# A minibinder on the helical face of a Novosphingobium LprI-like protein

The binder covers a helical surface on the lysozyme inhibitor LprI-like N-terminal domain-containing protein from Novosphingobium. Arginines and aspartates make this patch highly charged, with methionine, tyrosine and leucine side chains lying among them.

Target sequence: MERADKTETEPRRCLDGASNGSTAGQVGCEVAARDAYDKRMGAAYRALLHALPNDAAGKLREAQRAWLRFRDAHIQASNALFATRQGTMYVPMQAADHTAIVRQRAIELEAQLRIFRIDE

Starting binder, 93 residues: SLREAYEEAEEELEEAVKEGDYEKARKAFRDFMKKYLEALGVDTEELEKMSDEELLEWLDKNLGKYPPAGGVGYAELAYLMDLLEEAIEKKKQ

Computed backbone of the complex, before any changes:
């Protein structure tokens, strides 16, 4: 399966680069991907809100607040889980876990935005 | 911390929007955004002179140029911007 999304493929290319044997380099790659998805998520959220009537926009706003709270709680739980482990290999795994939840929300909101635009 | 300042601003803004209190919303948003932008090294003098609409447009165009600060990312900032926009819209009613 080779359907490339640049935000999906740039982290892999970063991880394959010269610093992929370094923990700090690997974390840097994950943080960069997370920041890219964070921007995509915010942009999709704002576009959806501006396209919706007030009542529906209110419901989306409530959902986004709940998701931000979920993300924060998930990160706290993830940090506590990884604190029980020793070894440098867990550090980039922890960073990747954070990136994954941001990625999932961005993709979800973008899919909803496409539905409301219904064009090819 | 900047994260704690965000959480306080979020609660104040949500309250202000529910109450229809535009001035409370505007103050909470601008106080936090000034602190956030100064943490990024951005000079806020000209931004403080902008109307809300000019400021929101500037933020939409320029915030993505900076790395996030203090555990407060673009998703958080977009949510606060939306709350200010809601307060502005309620004022017009």
């Amino acid at each position: 399966m080779e359907r490339a999304d640049k935000t999906e493929t740039e982290p892999r290319r970063c991880l394959d680069g010269a610093s992929n044997g370094s923990t700090a380099g690997q974390v840097g790659c994950e943080v960069a991907a997370r920041d890219a998805y964070d921007k995509r998520m915010g942009a999709a959220y704002r576009a959806l809100l501006h396209a919706l009537p007030n009542d529906a926009a209110g419901k989306l706003r409530e959902a986004q607040r709940a998701w931000l709270r979920f993300r924060d709680a998930h990160i706290q739980a993830s940090n506590a889980l990884f604190a029980t482990r020793q070894g440098t290999m867990y550090v980039p795994m922890q960073a990747a876990d954070h990136t994954a939840i941001v990625r999932q929300r961005a993709i979800e909101l973008e899919a909803q935005l496409r539905i409301f635009r219904i064009d090819e | 911390s900047l994260r704690e300042a965000y959480e306080e601003a979020e609660e104040e803004l949500e309250e202000a929007v529910k109450e229809g209190d535009y001035e409370k919303a505007r103050k909470a948003f601008r106080d936090f955004m000034k602190k956030y932008l100064e943490a990024l090294g951005v000079d806020t003098e000209e931004l403080e002179k902008m109307s809300d609409e000019e400021l929101l447009e500037w933020l939409d165009k320029n915030l993505g140029k900076y790395p996030p600060a203090g555990g407060v990312g673009y998703a958080e900032l977009a949510y606060l911007m939306d709350l200010l926009e809601e307060a502005i819209e309620k004022k017009k009613q």

All complexes described here are computer models, and every outcome is predicted from them, not measured. Each round mutates the current lead, meaning the best design so far, and is compared with it.

## Round 1: G64S

Gly64, in binder helix 4, makes a backbone hydrogen bond to target Lys39. Binding after G64S is predicted to be stronger, and the mutation is carried forward. Serine keeps that bond and adds no contact, so the interface does not explain the gain. Replacing a flexible glycine may steady the helix.

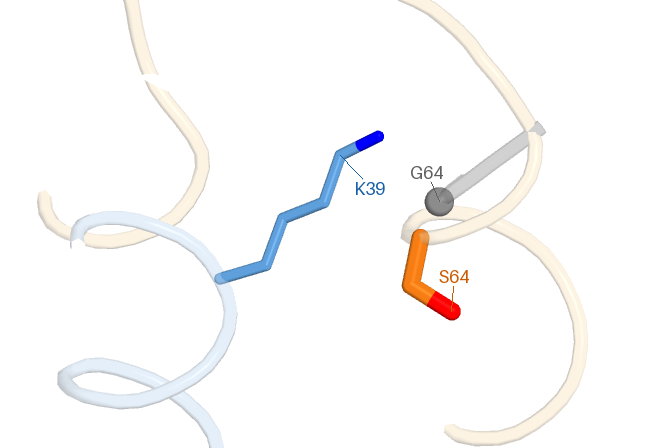
G64S beside target Lys39, with the old side chain in gray, the new one in orange and the target in blue. The close-ups each come from a single predicted structure, whose polar contacts are dashed; some don't hold up in repeat predictions, and the text doesn't count them.

## Round 2: E10R/E85K

Binder Glu10, in helix 1, forms a salt bridge with target Arg69, while Glu85, in helix 5, pairs with target Arg46 and hydrogen-bonds to His50. The E10R/E85K mutant is expected to bind far less avidly than the current lead. Arg10 finds no stable partner, and Lys85 keeps only the bond to His50. Reversing two charges that face arginines probably causes the loss, though their shares cannot be separated.

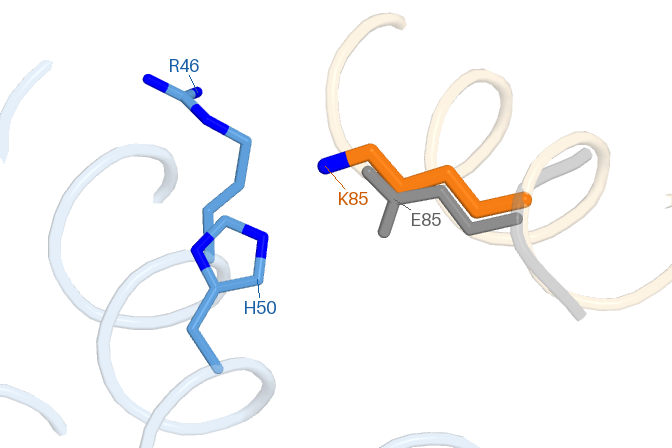
E85K with target Arg46 and His50.

## Round 3: A75E

Ala75, in binder helix 5, rests against target Met41 and makes a backbone hydrogen bond to Asp38. The A75E variant loses much of its predicted affinity. Glutamate keeps both contacts, reaches target Trp67 and pairs with Arg71, but it also presses against the negative Asp38. Crowding and repulsion likely outweigh the new salt bridge.

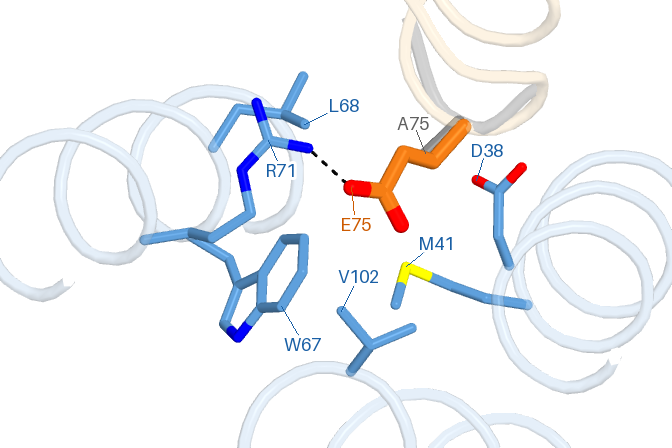
A75E among target Asp38, Met41, Trp67 and Arg71.

## Round 4: M81Q

Met81, in binder helix 5, lies against target Arg46. With M81Q, the modelled association seems to hold, and the current lead is unchanged. Glutamine touches the same arginine, which suggests that a polar side chain of similar length can do this job.

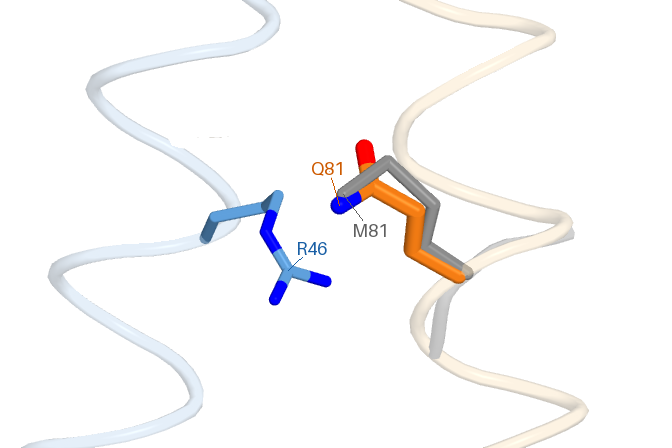
M81Q next to target Arg46.

## Round 5: S64T/G73Q

Binder Ser64 has a backbone hydrogen bond to target Lys39, and Gly73, in the loop before helix 5, only grazes target Asp38. Scoring of S64T/G73Q places its predicted binding about level with the current lead, and neither mutation is kept. Thr64 adds packing against Lys39, while Gln73 leans on Asp38 and hydrogen-bonds to target Asp35. Binder Ala75 loses touch with target Met41, which may offset these additions.

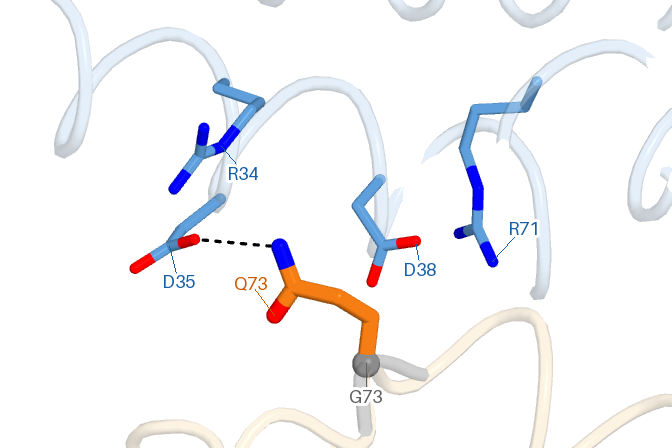
G73Q with target Arg34, Asp35, Asp38 and Arg71.

## Round 6: A78R

Ala78, in binder helix 5, sits against target Gly42 and Arg46. Computed binding after A78R is far weaker. The new arginine gives up that packing and brings a positive charge near Arg46, and binder Ala75 and Met81 lose their packing too. A long cationic side chain seems to push the helix off a surface that alanine fits closely.

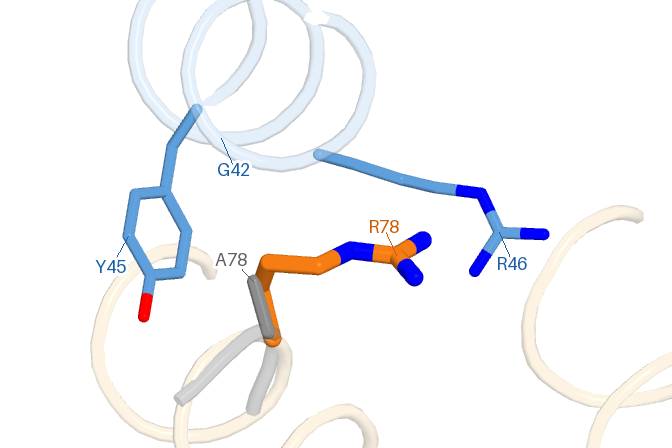
A78R with target Gly42, Tyr45 and Arg46.

## Round 7: G73R/E86P

Binder Gly73 brushes target Asp38, and Glu86, in helix 5, lies against target Arg61 in a salt bridge. The G73R/E86P mutant is predicted to bind much less avidly than the current lead. Arg73 contacts Asp38 but sits near the positive target Arg34, and Pro86 hardly reaches Arg61. Proline lacks the backbone hydrogen-bond donor that a helix relies on, so distortion, repulsion or the lost salt bridge could each contribute.

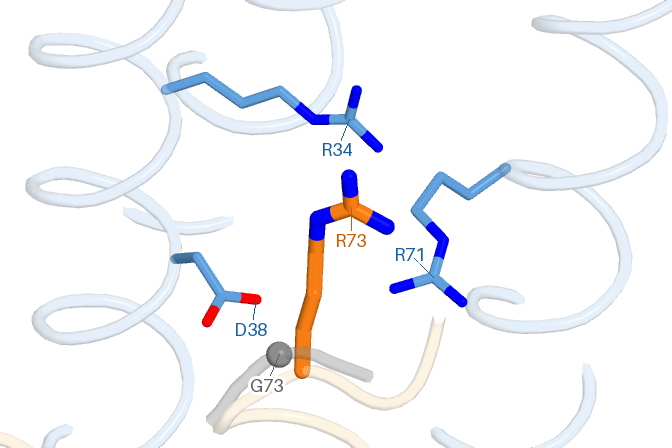
G73R with target Arg34, Asp38 and Arg71.

## Round 8: R3P

Arg3, in binder helix 1, pairs with target Asp72 but also lies near target Arg71. The R3P variant keeps its predicted affinity and is not adopted. Pro3 makes no lasting contact with the target. Losing an attraction and a repulsion together may cancel out, and proline is usually tolerated in the first turn of a helix.

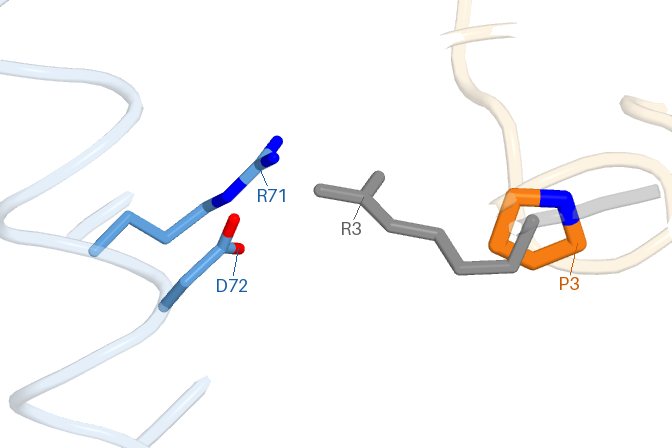
R3P with target Arg71 and Asp72.

## Round 9: P68S/E76D

Pro68, in a binder loop, touches target Asp35. Binder Glu76, in helix 5, forms a salt bridge with target Arg71 while lying close to the target's Asp38 and Asp72. With P68S/E76D, the modelled association seems to improve, and both mutations join G64S in the current lead.

Ser68 hydrogen-bonds to Asp35, and the shorter Asp76 keeps its salt bridge while staying clear of both acids. Binder Tyr66 also gains a backbone hydrogen bond to target Lys39. Added bonding and reduced repulsion are both plausible causes, and neither mutation is tested alone.

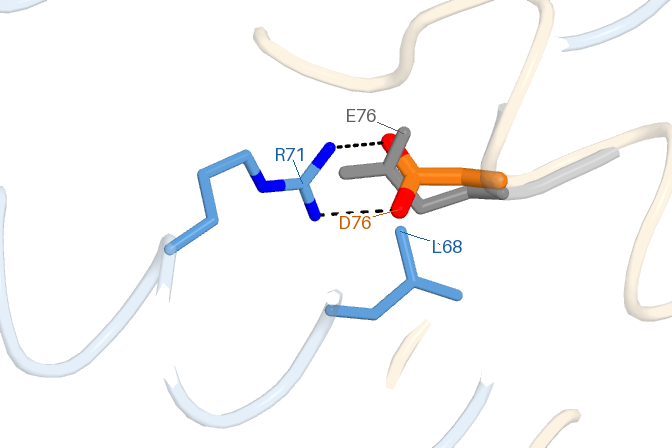
E76D with target Leu68 and Arg71.

## Round 10: Y79V

Tyr79, in binder helix 5, spreads across target Arg61, Arg65 and Leu68. Scoring of Y79V puts its computed binding roughly level with the current lead, so tyrosine stays. Valine reaches only Arg65, implying that the ring's wider coverage adds little net benefit.

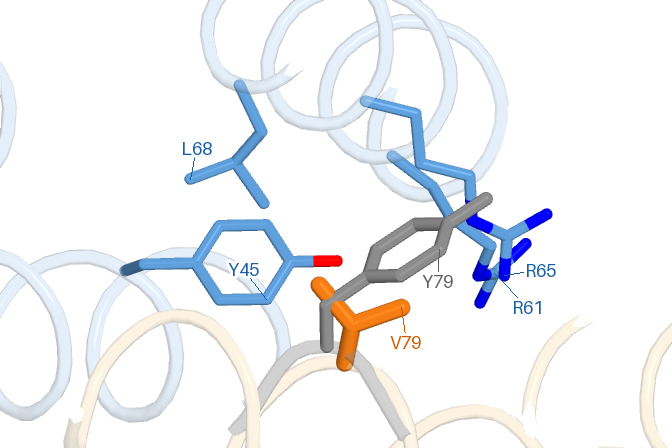
Y79V among target Tyr45, Arg61, Arg65 and Leu68.

## Round 11: S64D

Binder Ser64 now rests against target Lys39 as well as making its backbone hydrogen bond. Predicted binding after S64D is about the same, and serine is retained. Aspartate repeats both contacts without forming a salt bridge to the lysine, which may be why its charge brings no advantage.

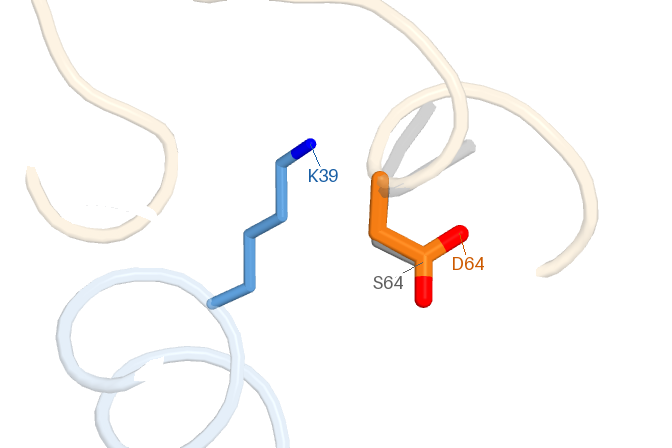
S64D beside target Lys39.

## Round 12: D60Q/A78E

Binder Asp60, in helix 4, forms a salt bridge with target Arg46, the residue that binder Ala78 rests against. The D60Q/A78E mutant is expected to bind far less avidly than the current lead. Gln60 only touches Arg46, Glu78 takes over the salt bridge, and binder Met81 loses contact with that arginine. As with A78R, position 78 may lack room for a long side chain, although removing Asp60 could also matter.

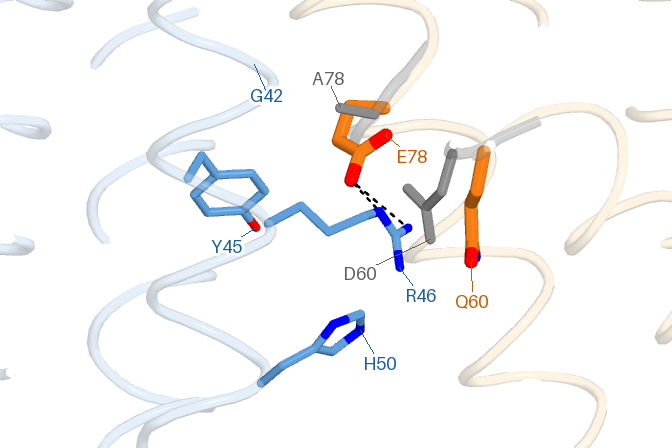
A78E and D60Q with target Gly42, Tyr45, Arg46 and His50.

## Round 13: S64N

Binder Ser64 meets target Lys39 through packing and a backbone hydrogen bond. The S64N variant keeps its computed affinity, leaving the current lead in place. Asparagine preserves both contacts. Serine, aspartate and asparagine appear interchangeable here, as would suit an interaction that depends mainly on backbone.

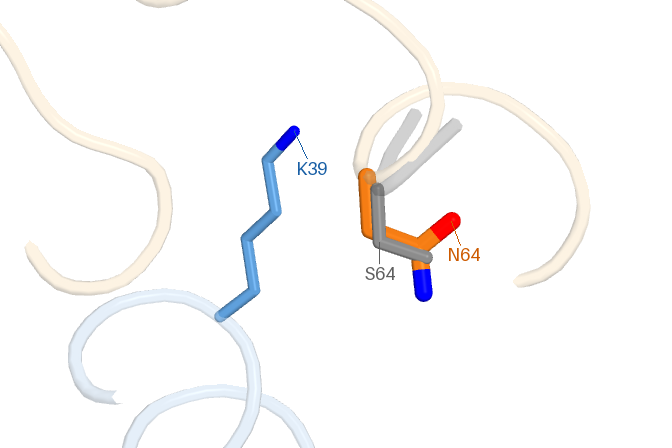
S64N beside target Lys39.

## Round 14: D82L

Asp82, in binder helix 5, lies against target Tyr45 and Leu49, hydrogen-bonds to that tyrosine and pairs with target Arg46. With D82L, the modelled association seems to deteriorate sharply. Leucine still touches Tyr45 and Leu49 but makes neither polar interaction. Its bulky, branched side chain may fit poorly here, occupying space beside polar target groups without offering them a partner.

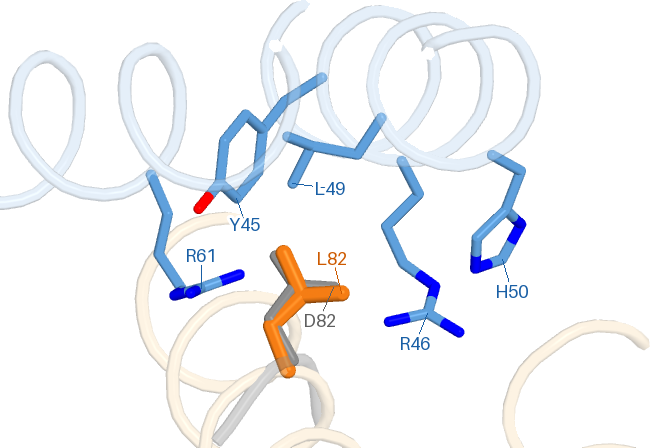
D82L among target Tyr45, Arg46, Leu49 and Arg61.

## Round 15: E10Q/A75H

In the current lead, binder Glu10 pairs with target Arg65, and binder Ala75 contacts target Asp38 and Met41. Scoring of E10Q/A75H places its predicted binding far below the current lead. Gln10 has no stable contact. His75 extends to target Gly42, Tyr45, Gln64 and Leu68, hydrogen-bonding to the glutamine, while binder Tyr79 comes away from target Arg61 and Arg65. The ring probably crowds the site, consistent with A75E, but the missing salt bridge may share the blame.

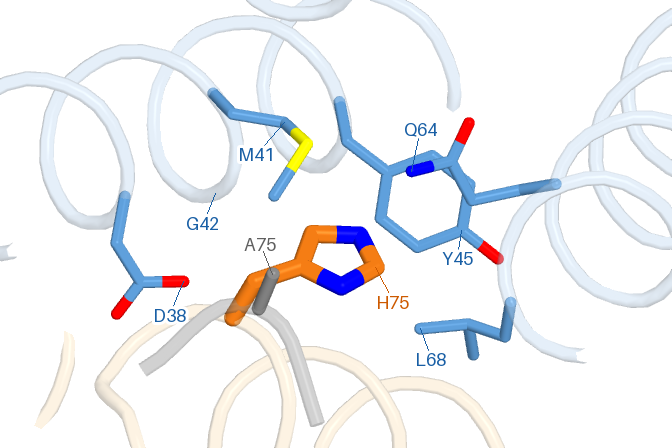
A75H among target Asp38, Met41, Gly42, Tyr45, Gln64 and Leu68.

## Round 16: D82G

This mutation removes the side chain of binder Asp82, which engages target Tyr45, Arg46 and Leu49. Binding after D82G is predicted to be stronger, and the mutation enters the current lead.

Glycine only skims target Arg46, Leu49 and Arg61, while binder Ala78 gains contact with target Gly42. The helix may settle more snugly with no side chain in the way. Since the aspartate's polar contacts are dispensable, bulk becomes the likelier explanation for the D82L result.

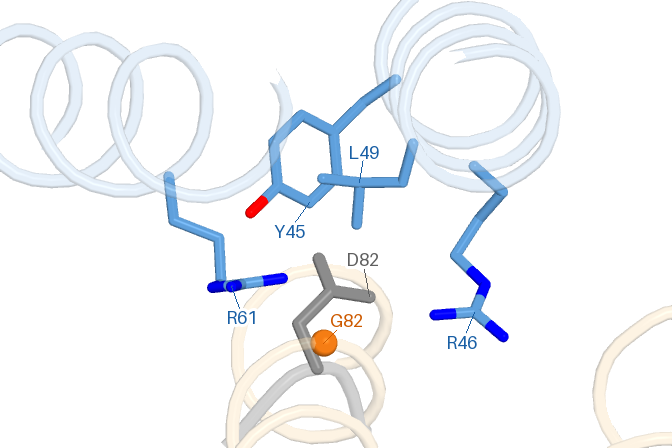
D82G with target Tyr45, Arg46, Leu49 and Arg61.

## Round 17: E86K

Binder Glu86 lies along target Arg61 and forms a salt bridge with it. The E86K mutant is expected to bind much as the current lead does, and it is not kept. Lysine retains the packing despite facing a like charge. This salt bridge seems to contribute little, which points to proline or binder Arg73 as the problem in G73R/E86P.

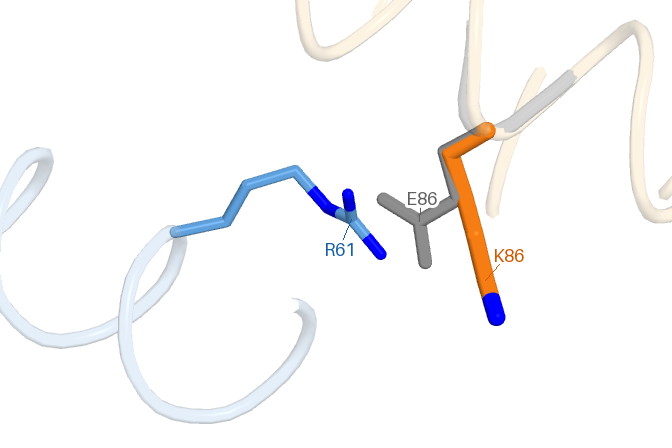
E86K next to target Arg61.

## Round 18: A75K

Binder Ala75 sits against target Met41, with a backbone hydrogen bond to Asp38. The A75K variant suffers a large loss of predicted affinity. The model gives no reliable placement, so the lysine's contacts cannot be described. Acidic, aromatic and basic replacements have all appeared in much poorer variants, suggesting that size is the shared problem.

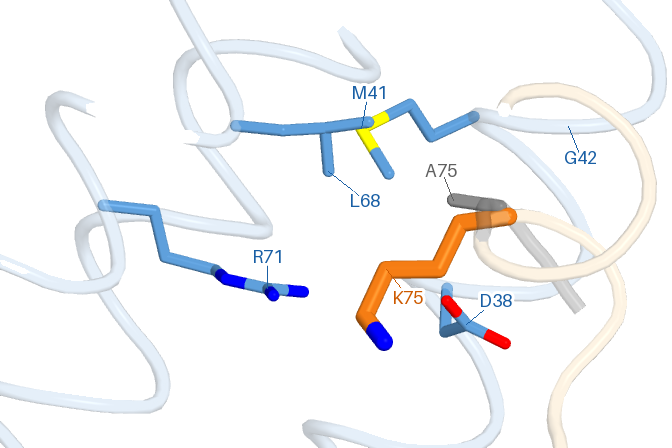
A75K with target Asp38, Met41, Gly42, Leu68 and Arg71.

## Round 19: Y74R

Tyr74, in binder helix 5, covers target Lys39 and Gly42 and makes a backbone hydrogen bond to Asp38. With Y74R, the modelled association seems to hold, and tyrosine stays. Arginine keeps the backbone bond and lies along Asp38 and Lys39, so its long side chain can apparently stand in for the ring.

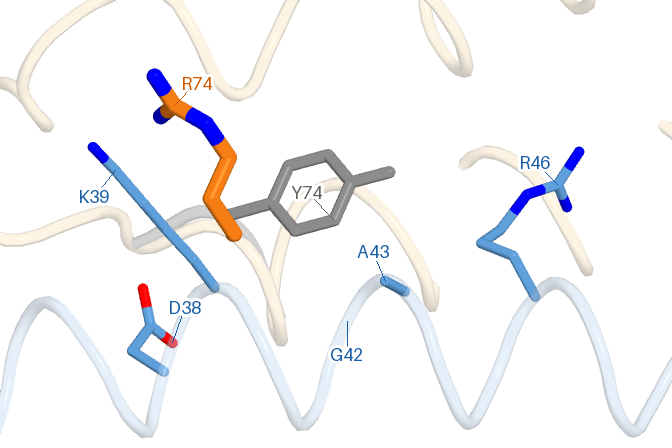
Y74R with target Asp38, Lys39 and Gly42.

## The final design: G64S/P68S/E76D/D82G

The best design is the lead from round 16. It is predicted to bind far better than the starting binder, and its interface is modelled with confidence.

Final sequence: SLREAYEEAEEELEEAVKEGDYEKARKAFRDFMKKYLEALGVDTEELEKMSDEELLEWLDKNLSKYPSAGGVGYADLAYLMGLLEEAIEKKKQ

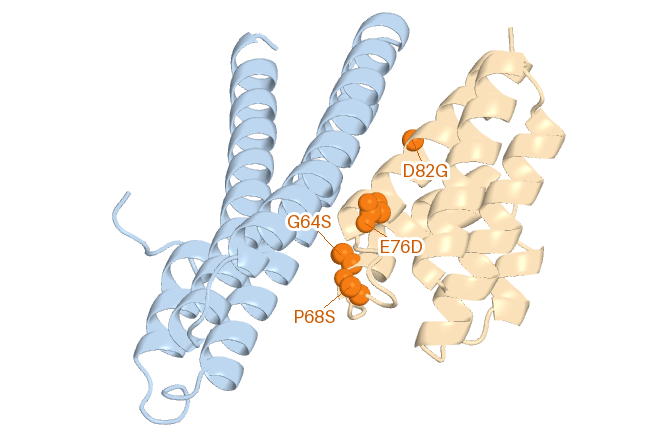
The final complex, with the target in pale blue, the binder in pale orange and the side chains that differ from the start as orange spheres.

## What this target wants from a binder

The predictions favor a binder whose helix 5 lies close against the target, with very small residues along the contact face: alanine at 75 against target Met41, alanine at 78 against target Gly42 and Arg46, and glycine at 82. Variants with large side chains at these positions fare much worse, even when they add contacts.

Around this core, the models favor acids facing the target's arginines. Binder Asp60 and Glu85 pair with target Arg46, binder Glu10 with target Arg65 or Arg69, and binder Asp76 with target Arg71. Support for each comes from double mutations, as does support for the hydrogen-bonding Ser68 in the binder loop.

At binder position 64, a small polar residue is preferred to glycine. Positions 3, 74, 79, 81 and 86 each tolerate the single substitution tried. The predictions argue most clearly against bulk at 75, 78 and 82, and more tentatively against removing the acids at 10, 60 and 85, placing arginine at 73, or putting proline within helix 5.